# A helical minibinder against the UPF0102 protein EPN81_02375

A tryptophan on a strand marks this site, offering both a broad ring for packing and a backbone open to hydrogen bonding. It belongs to the target, the UPF0102 protein EPN81_02375 from the Patescibacteria group. All structures and binding outcomes here were computed, not measured.

Target sequence: MDDRRRFGNAGEQLAAEFLQSQGLRVIERQYKKTFGEIDLICQDGDEVVFVEVKSRSTFAFGYPEDSVTPQKIRHILRVAQGYLLETKQAHLPWRIDVLAIEFQEAPPKITHIKNIDIPERFW

Starting binder, 63 residues: DDKRIRNMIIILILIFIDLIFLFRRFIRNGGSDSEKDIKKMEDKGSNFIEVFRSLVEYYREAQ

Structure prediction before any mutation:
Amino acid sequence: MDDRRRFGNAGEQLAAEFLQSQGLRVIERQYKKTFGEIDLICQDGDEVVFVEVKSRSTFAFGYPEDSVTPQKIRHILRVAQGYLLETKQAHLPWRIDVLAIEFQEAPPKITHIKNIDIPERFW
Amino acid sequence: DDKRIRNMIIILILIFIDLIFLFRRFIRNGGSDSEKDIKKMEDKGSNFIEVFRSLVEYYREAQ
């Protein structure tokens, strides 16, 4: 197991625990398809929530490192499409959230960005 | 409301892109390994119709 996987597992577990504390039900972890991976898939009432978990550095800037790259958004969308079609939920509400975790704090600081925008140019 | 419509449109576009990819592969293979490819295209087409119908129904209900 490489260092990225070991680090990601700890962050994803923290993210899962946080989301459960907020009332979401965690359905899938590290959901993979040929085109990419979604860190967590959750249910928030009737809404399917695709969650990207990111490490965030407070030294980096006031930059919104909580945003995902266009390439990552496209990969998430293709994997989400597969999930939604396989589970027959493509007609139901869904969203993409980002969970930014700052491990430099004790306890780690979590910033939950709900329902990120998906500009038309990404798909 | 606009978000839900947008989301269904996103899914429809992604299905359409998949159909184009599958059809190009089918042509590239000369149609000779066609049974699995045809079934995949048929499944994607069925998914497209179902989501499109849901979009139309949702829009009509929102009036």
């Amino acid at each position: 197991m490489d260092d990225r996987r070991r680090f990601g597992n700890a962050g994803e577990q923290l993210a899962a625990e946080f989301l459960q504390s907020q009332g979401l039900r965690v359905i899938e972890r590290q959901y993979k398809k040929t085109f990419g991976e979604i860190d967590l898939i959750c249910q928030d009432g009737d809404e399917v929530v695709f969650v990207e978990v990111k490490s965030r550095s407070t030294f980096a800037f006031g930059y919104p490192e909580d945003s995902v790259t266009p390439q990552k958004i496209r990969h998430i969308l293709r994997v989400a499409q597969g999930y939604l079609l396989e589970t027959k939920q493509a007609h139901l509400p869904w969203r993409i959230d980002v969970l930014a975790i700052e491990f430099q704090e004790a306890p780690p600081k979590i910033t939950h960005i709900k329902n990120i925008d998906i500009p038309e140019r990404f798909w | 409301d606009d978000k839900r419509i947008r989301n269904m449109i996103i899914i429809l576009i992604l299905i359409f892109i998949d159909l184009i990819f599958l059809f190009r592969r089918f042509i590239r293979n000369g149609g000779s390994d066609s049974e699995k490819d045809i079934k995949k295209m048929e499944d994607k087409g069925s998914n497209f119709i179902e989501v499109f119908r849901s979009l139309v129904e949702y829009y009509r209900e929102a009036q």

That tryptophan is W94. The binder's first helix lay across it, with a basic N-terminal end near the target's E47 and D117 and a hydrophobic middle against the target's L77, Q81, L85 and W123. On the binder's second helix, N47 and S54 met target L85 and H91, respectively. Each mutant was made from the running best and compared with it.

## 1. R6Y/I10V/L14M/I15A

R6Y/I10V/L14M/I15A ranked far worse than the start. Binder R6 had formed a salt bridge with target D117, while I10, L14 and I15 covered a largely hydrophobic surface from target W123 to L85. The mutant could not be placed reliably. Lost charge and reduced packing are plausible causes, but they cannot be separated.

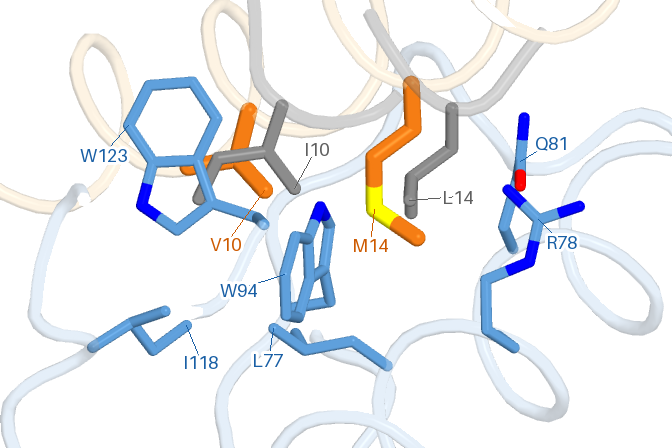
L14M and I10V beside target L77, Q81, W94 and W123, with old side chains gray, new ones orange and target residues blue. Dashes in these pictures mark polar contacts in a single prediction; some don't hold up in repeat predictions, and the text doesn't count them.

## 2. N7D/I13T/D18K/N47F

Predicted affinity was much lower for N7D/I13T/D18K/N47F. Binder N7 had hydrogen-bonded to the target's W94 backbone and D18 to its Q81, while I13 and N47 rested against target W123 and L85. No dependable pose emerged. Aspartate lacks the amide's hydrogen-bond donor, and lysine reverses the charge at 18, so either might have upset the polar contacts.

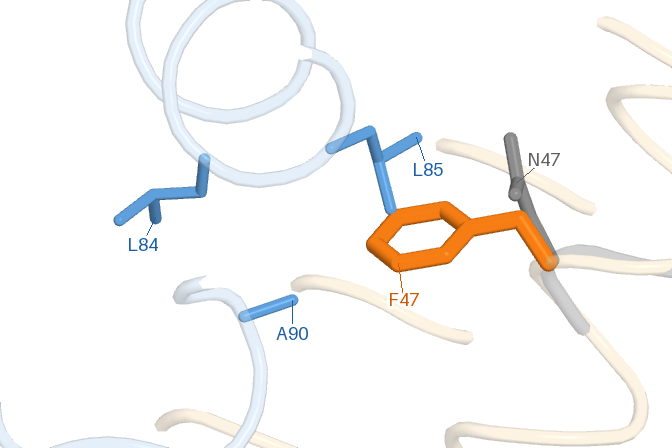
N47F, laid onto the earlier design's pose, near target L84, L85 and A90.

## 3. I11L/I13T

I11L/I13T ranked better and became the running best. Binder L11 kept the isoleucine's contacts with target Q81 and W94 and also reached A90, while T13 still lay against target W123. Leucine branches farther from the backbone and favors helices, which may have improved the fit, though neither mutation was tested alone.

Nearby, binder K3 gained bonds to target N115 and D117, and R6 to N115. Binder R4 and M8 let go of target H91, and L14 lost its backbone hydrogen bond to Q81.

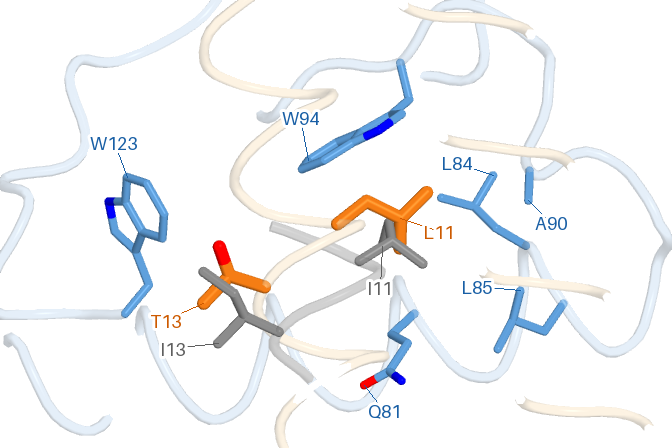
I11L and I13T with target Q81, A90, W94 and W123.

## 4. K3R/N7Q/M8Y/E57K

With K3R/N7Q/M8Y/E57K, predicted affinity was higher, and all four mutations were carried forward. Where binder K3 had engaged target N115 and D117, R3 formed a salt bridge with target E47 and hydrogen-bonded to N115 and the W94 backbone, a spread that suits a guanidinium group. Binder Q7 kept the packing and backbone bond at W94, though not the asparagine's bond to N115.

Binder M8 had lacked a steady partner, but Y8 lay against target H91 and hydrogen-bonded to its backbone. Position 57 stayed out of contact. Binder R4 gained bonds to the target backbone at H91 and L92, and R6 traded target N115, I116 and D117 for the I118 backbone. This hold on the main chain probably helped, although no single mutation can take the credit.

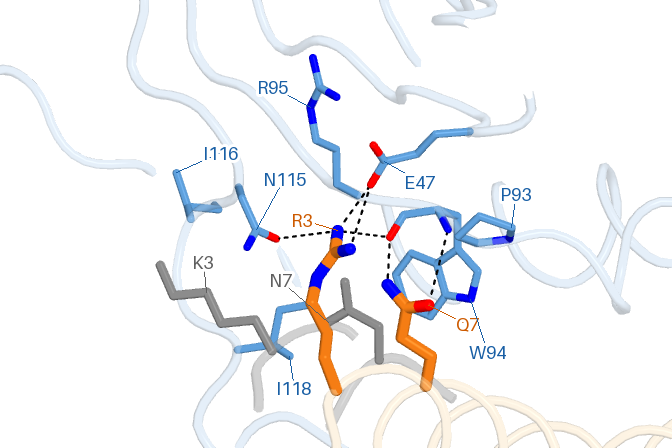
K3R and N7Q with target E47, W94 and N115.

## 5. R6M/L14R

R6M/L14R ranked far worse than the running best, now mutant 4. Methionine cannot replace binder R6's hydrogen bond to the target's I118 backbone, and R14 put a charge where leucine had nestled against target L77 and Q81. Either could explain why the model found no convincing placement.

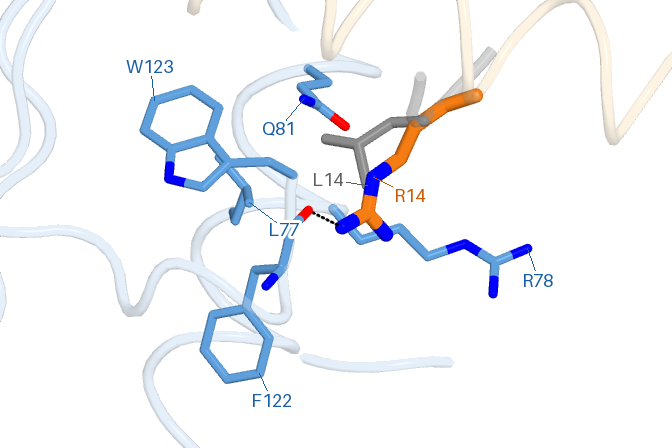
L14R near target L77, R78 and Q81.

## 6. R4Y/Q7F/Y8E/L11I

The mutant R4Y/Q7F/Y8E/L11I had far lower predicted affinity. Binder R4, Q7 and Y8 had all bonded to the target backbone between H91 and W94, and L11 had sat among target Q81, L84, A90 and W94. Phenylalanine cannot make the amide's hydrogen bond, but the pose was too uncertain to assign blame.

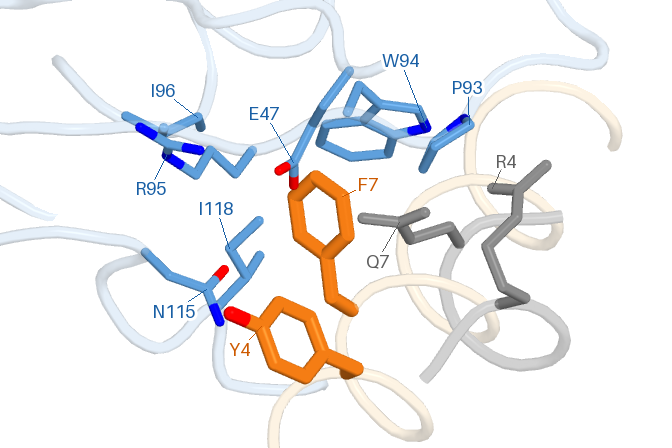
Q7F and R4Y, superposed on the earlier design's pose, near target P93, W94 and R95.

## 7. R24D/K39R

R24D/K39R ranked about the same and was not kept. Neither binder position, 24 on the first helix or 39 on the second, touched the target steadily before or after, which probably explains why even a charge reversal was tolerated.

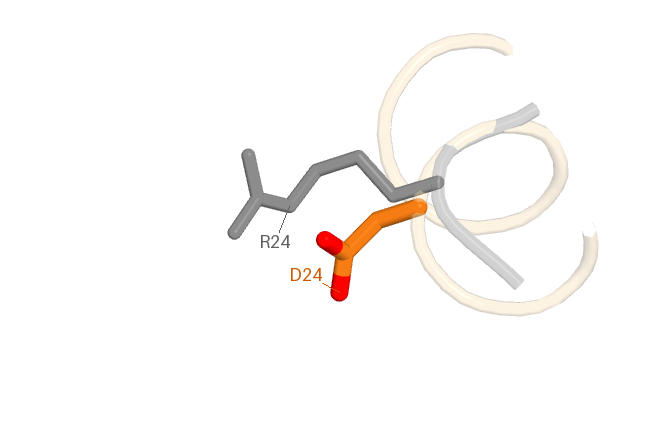
R24D, with no target residue close enough to be drawn.

## 8. R3E/R4Q/R6E/N47D

Predicted affinity fell sharply with R3E/R4Q/R6E/N47D. The binder's arginines had donated hydrogen bonds to the target backbone, and R3 had paired with target E47. Glutamate cannot do either job and may be repelled by the target's E47 and D117. With no trustworthy pose, the fate of binder residue 47's contact with target L85 was unknown.

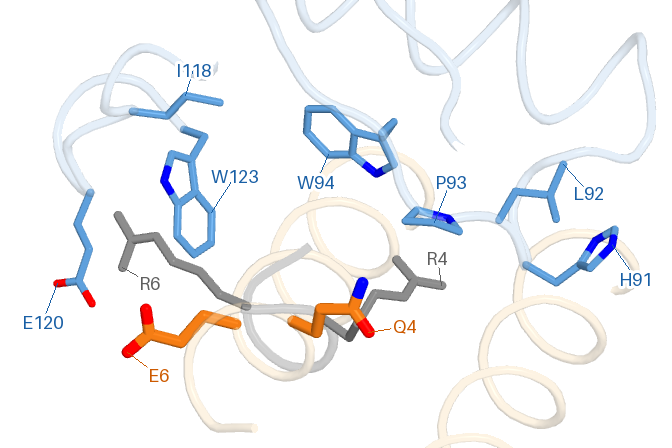
R4Q and R6E, laid onto the earlier design's pose, near target H91, L92, P93 and I118.

## 9. I15T/N47D

I15T/N47D left the ranking essentially unchanged, so mutant 4 stayed. Binder I15 had leaned on target Q81 and L85, whereas T15 hydrogen-bonded to Q81, and binder D47 kept the asparagine's contact with L85. Binder D18 gained a salt bridge to target R78, and R6 met target W123 as T13 left it. The new polar contacts may have offset lost packing.

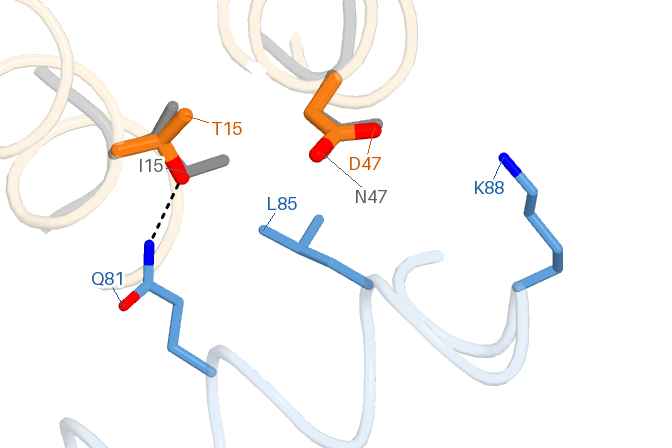
I15T and N47D with target Q81, L85 and K88.

## 10. R6K/Q7N/I9L/N47A

R6K/Q7N/I9L/N47A ranked worse. The mutated residues' own contacts hardly explain it: binder N7, L9 and A47 still met target W94, W123 and L85, respectively, and K6 kept the bond to target I118 while adding D117 and W123.

The losses lay elsewhere. Binder R3 shifted toward target N115, giving up E47 and the W94 backbone, and R4 lost its bond to target H91. The shorter amide at position 7 may have altered how the helix sat.

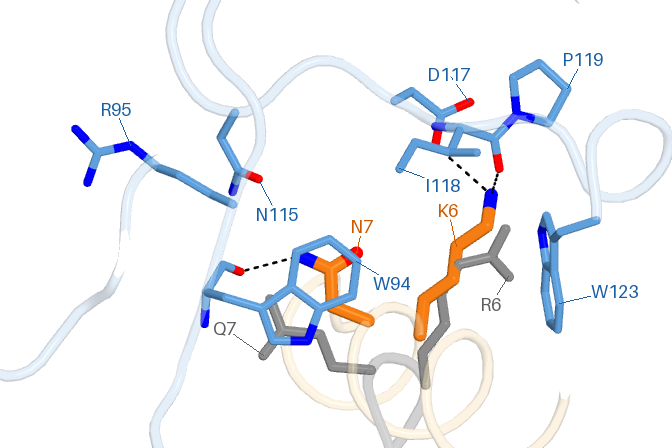
R6K and Q7N with target W94, D117, I118 and W123.

## 11. R4W/R6I

For R4W/R6I, predicted affinity was far lower. Binder R4 had lain over target P93 and bonded to the H91 and L92 backbone, while R6 reached the I118 backbone. The mutant had no well-defined placement, suggesting that hydrophobic bulk is a poor substitute for a flexible, charged donor at one or both positions.

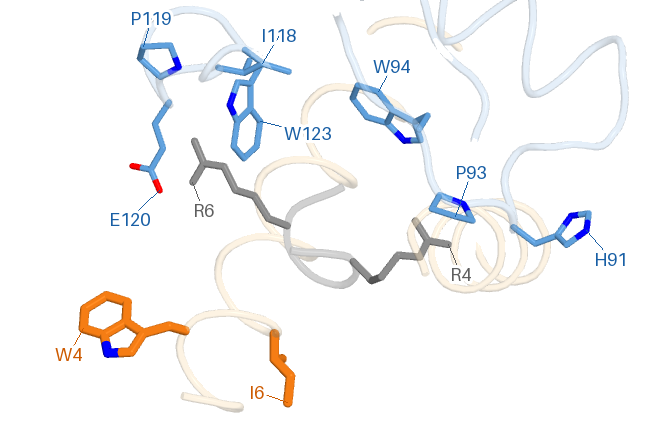
R4W and R6I, set on the earlier design's pose, near target H91, P93 and I118.

## 12. R6K/S54D

R6K/S54D ranked about level with the running best and was not adopted. Binder K6 preserved the arginine's bond to the target's I118 backbone and added a salt bridge to D117, so lysine appears adequate here. Binder position 54 only grazed target H91, whether serine or aspartate.

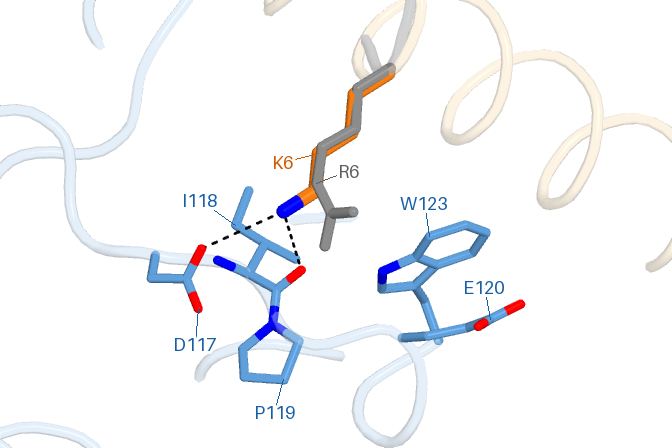
R6K beside target D117 and I118.

## 13. R6K/Q7N/I15T/S34A

The combination R6K/Q7N/I15T/S34A ranked far worse. Binder K6 engaged target D117 and I118, N7 held W94, T15 exchanged packing for a hydrogen bond to Q81, and loop position 34 remained without a steady contact. However, binder R3 lost its hydrogen bonds to target W94 and N115, and R4 its bond to H91.

R6K and I15T had each appeared in a neutral mutant, whereas both Q7N mutants ranked worse. That casts suspicion on Q7N without isolating it or explaining the size of this drop.

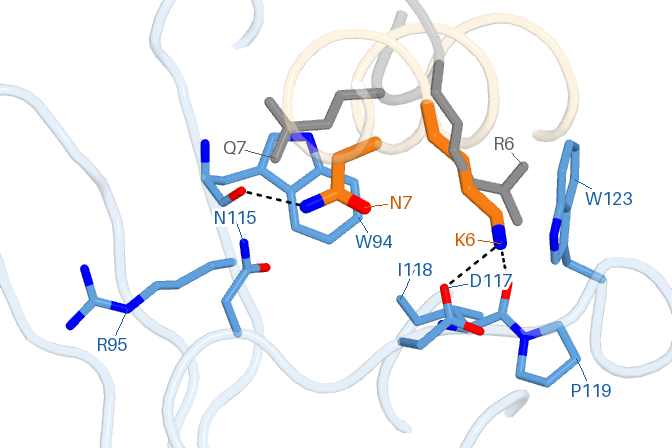
R6K and Q7N with target W94, N115, D117 and I118.

## 14. Y8G/I10F

Y8G/I10F gave a much lower predicted affinity. Glycine removed the binder ring that had met target H91, and it tends to destabilize helices. Phenylalanine may have been too large for the space binder I10 filled against target W94 and W123. No reliable pose was available to check either idea.

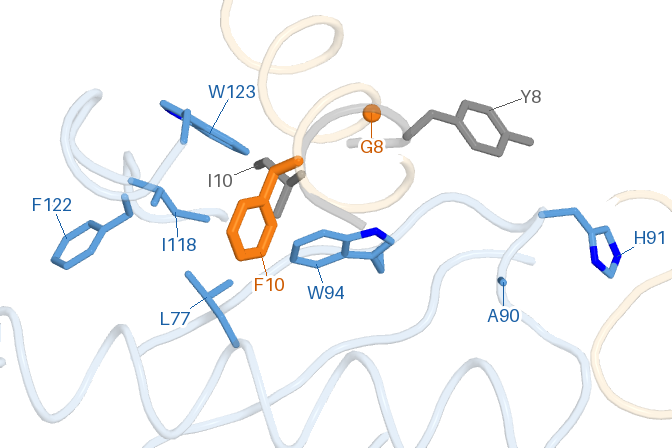
I10F and Y8G near target H91, W94 and W123.

## 15. R3P/Q7D/Y8L/S54D

R3P/Q7D/Y8L/S54D ranked far below the running best. It removed the binder groups that had bonded to target E47, N115, W94 and H91, and left the placement uncertain. Since S54D had been tolerated earlier, the first-helix mutations are the likelier cause.

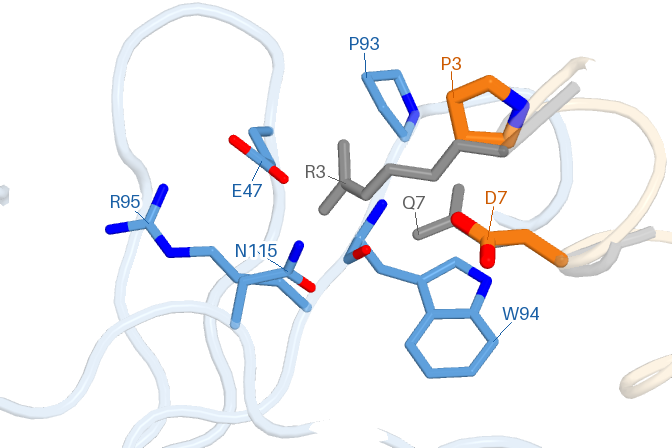
Q7D and R3P, laid onto the earlier design's pose, near target E47, W94 and N115.

## 16. R3Y/Q7D/I9P/I10V

Predicted affinity dropped steeply for R3Y/Q7D/I9P/I10V. The binder lost the charge facing target E47 and the amide facing W94, and both isoleucines against target W123 were replaced. Proline at 9 could also have distorted the helix, but the pose was too doubtful to tell.

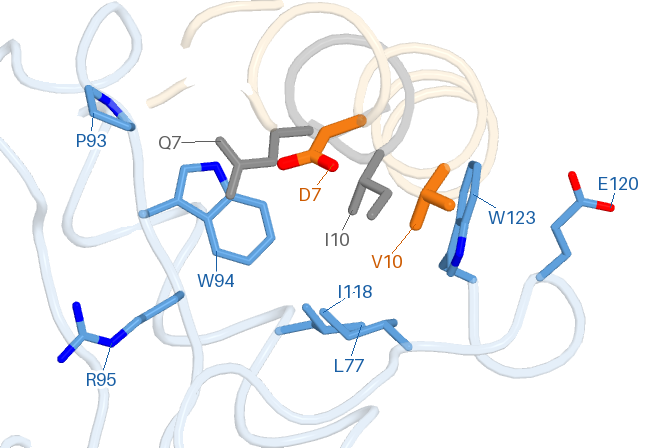
I10V and Q7D, superposed on the earlier design's pose, near target W94, I118 and W123.

## 17. R4K/Q7M/L14F/N47D

R4K/Q7M/L14F/N47D ranked much worse. At binder position 4, lysine may not span the target's H91 and L92 backbone as arginine did. Binder M7 lacks the amide that bonded to target W94, and F14 may crowd target L77 and Q81. N47D had been tolerated before, but without a credible pose the causes remain conjecture.

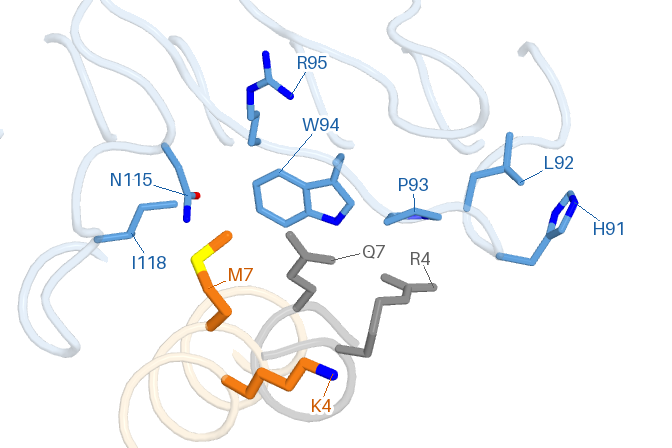
Q7M and R4K, set on the earlier design's pose, near target H91, L92, P93 and W94.

## The final design and what the target favors

Mutant 4 was the best overall. Carrying K3R/N7Q/M8Y/I11L/I13T/E57K, it ranked far better than the start, and its interface was predicted with confidence.

Final sequence: DDRRIRQYIILLTLIFIDLIFLFRRFIRNGGSDSEKDIKKMEDKGSNFIEVFRSLVKYYREAQ

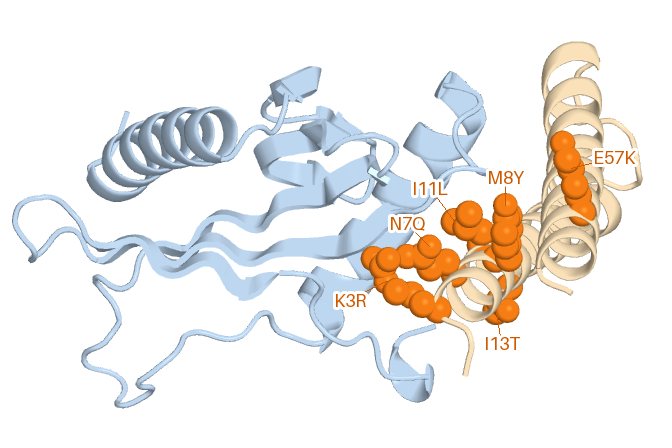
The whole final complex, with the target pale blue, the binder pale orange and side chains that differ from the start as orange spheres.

The predictions favor a helix whose N-terminal end hydrogen-bonds to the target's exposed backbone. That means arginine at binder position 3 for target E47, W94 and N115, arginine at 4 for H91 and L92, and arginine or lysine at 6 for I118. Glutamine appears preferable to asparagine at 7, facing target W94, and tyrosine suits 8, facing H91.

Farther along, they favor medium-sized aliphatic side chains: binder I9 and I10 against target W123, L11 among target Q81, L84, A90 and W94, and L14 against target L77. Binder D18 and K44 supply hydrogen bonds to target Q81. Threonine was accommodated at binder positions 13 and 15, and aspartate at 47 and 54.

Because mutations always came in groups, individual preferences remain inferences. Taken together, the predictions argue against acidic or hydrophobic replacements for the binder's donors at 3, 4, 6 and 7, aromatic bulk at 10 or 14, a charge at 14, and glycine or proline in the contacting helix.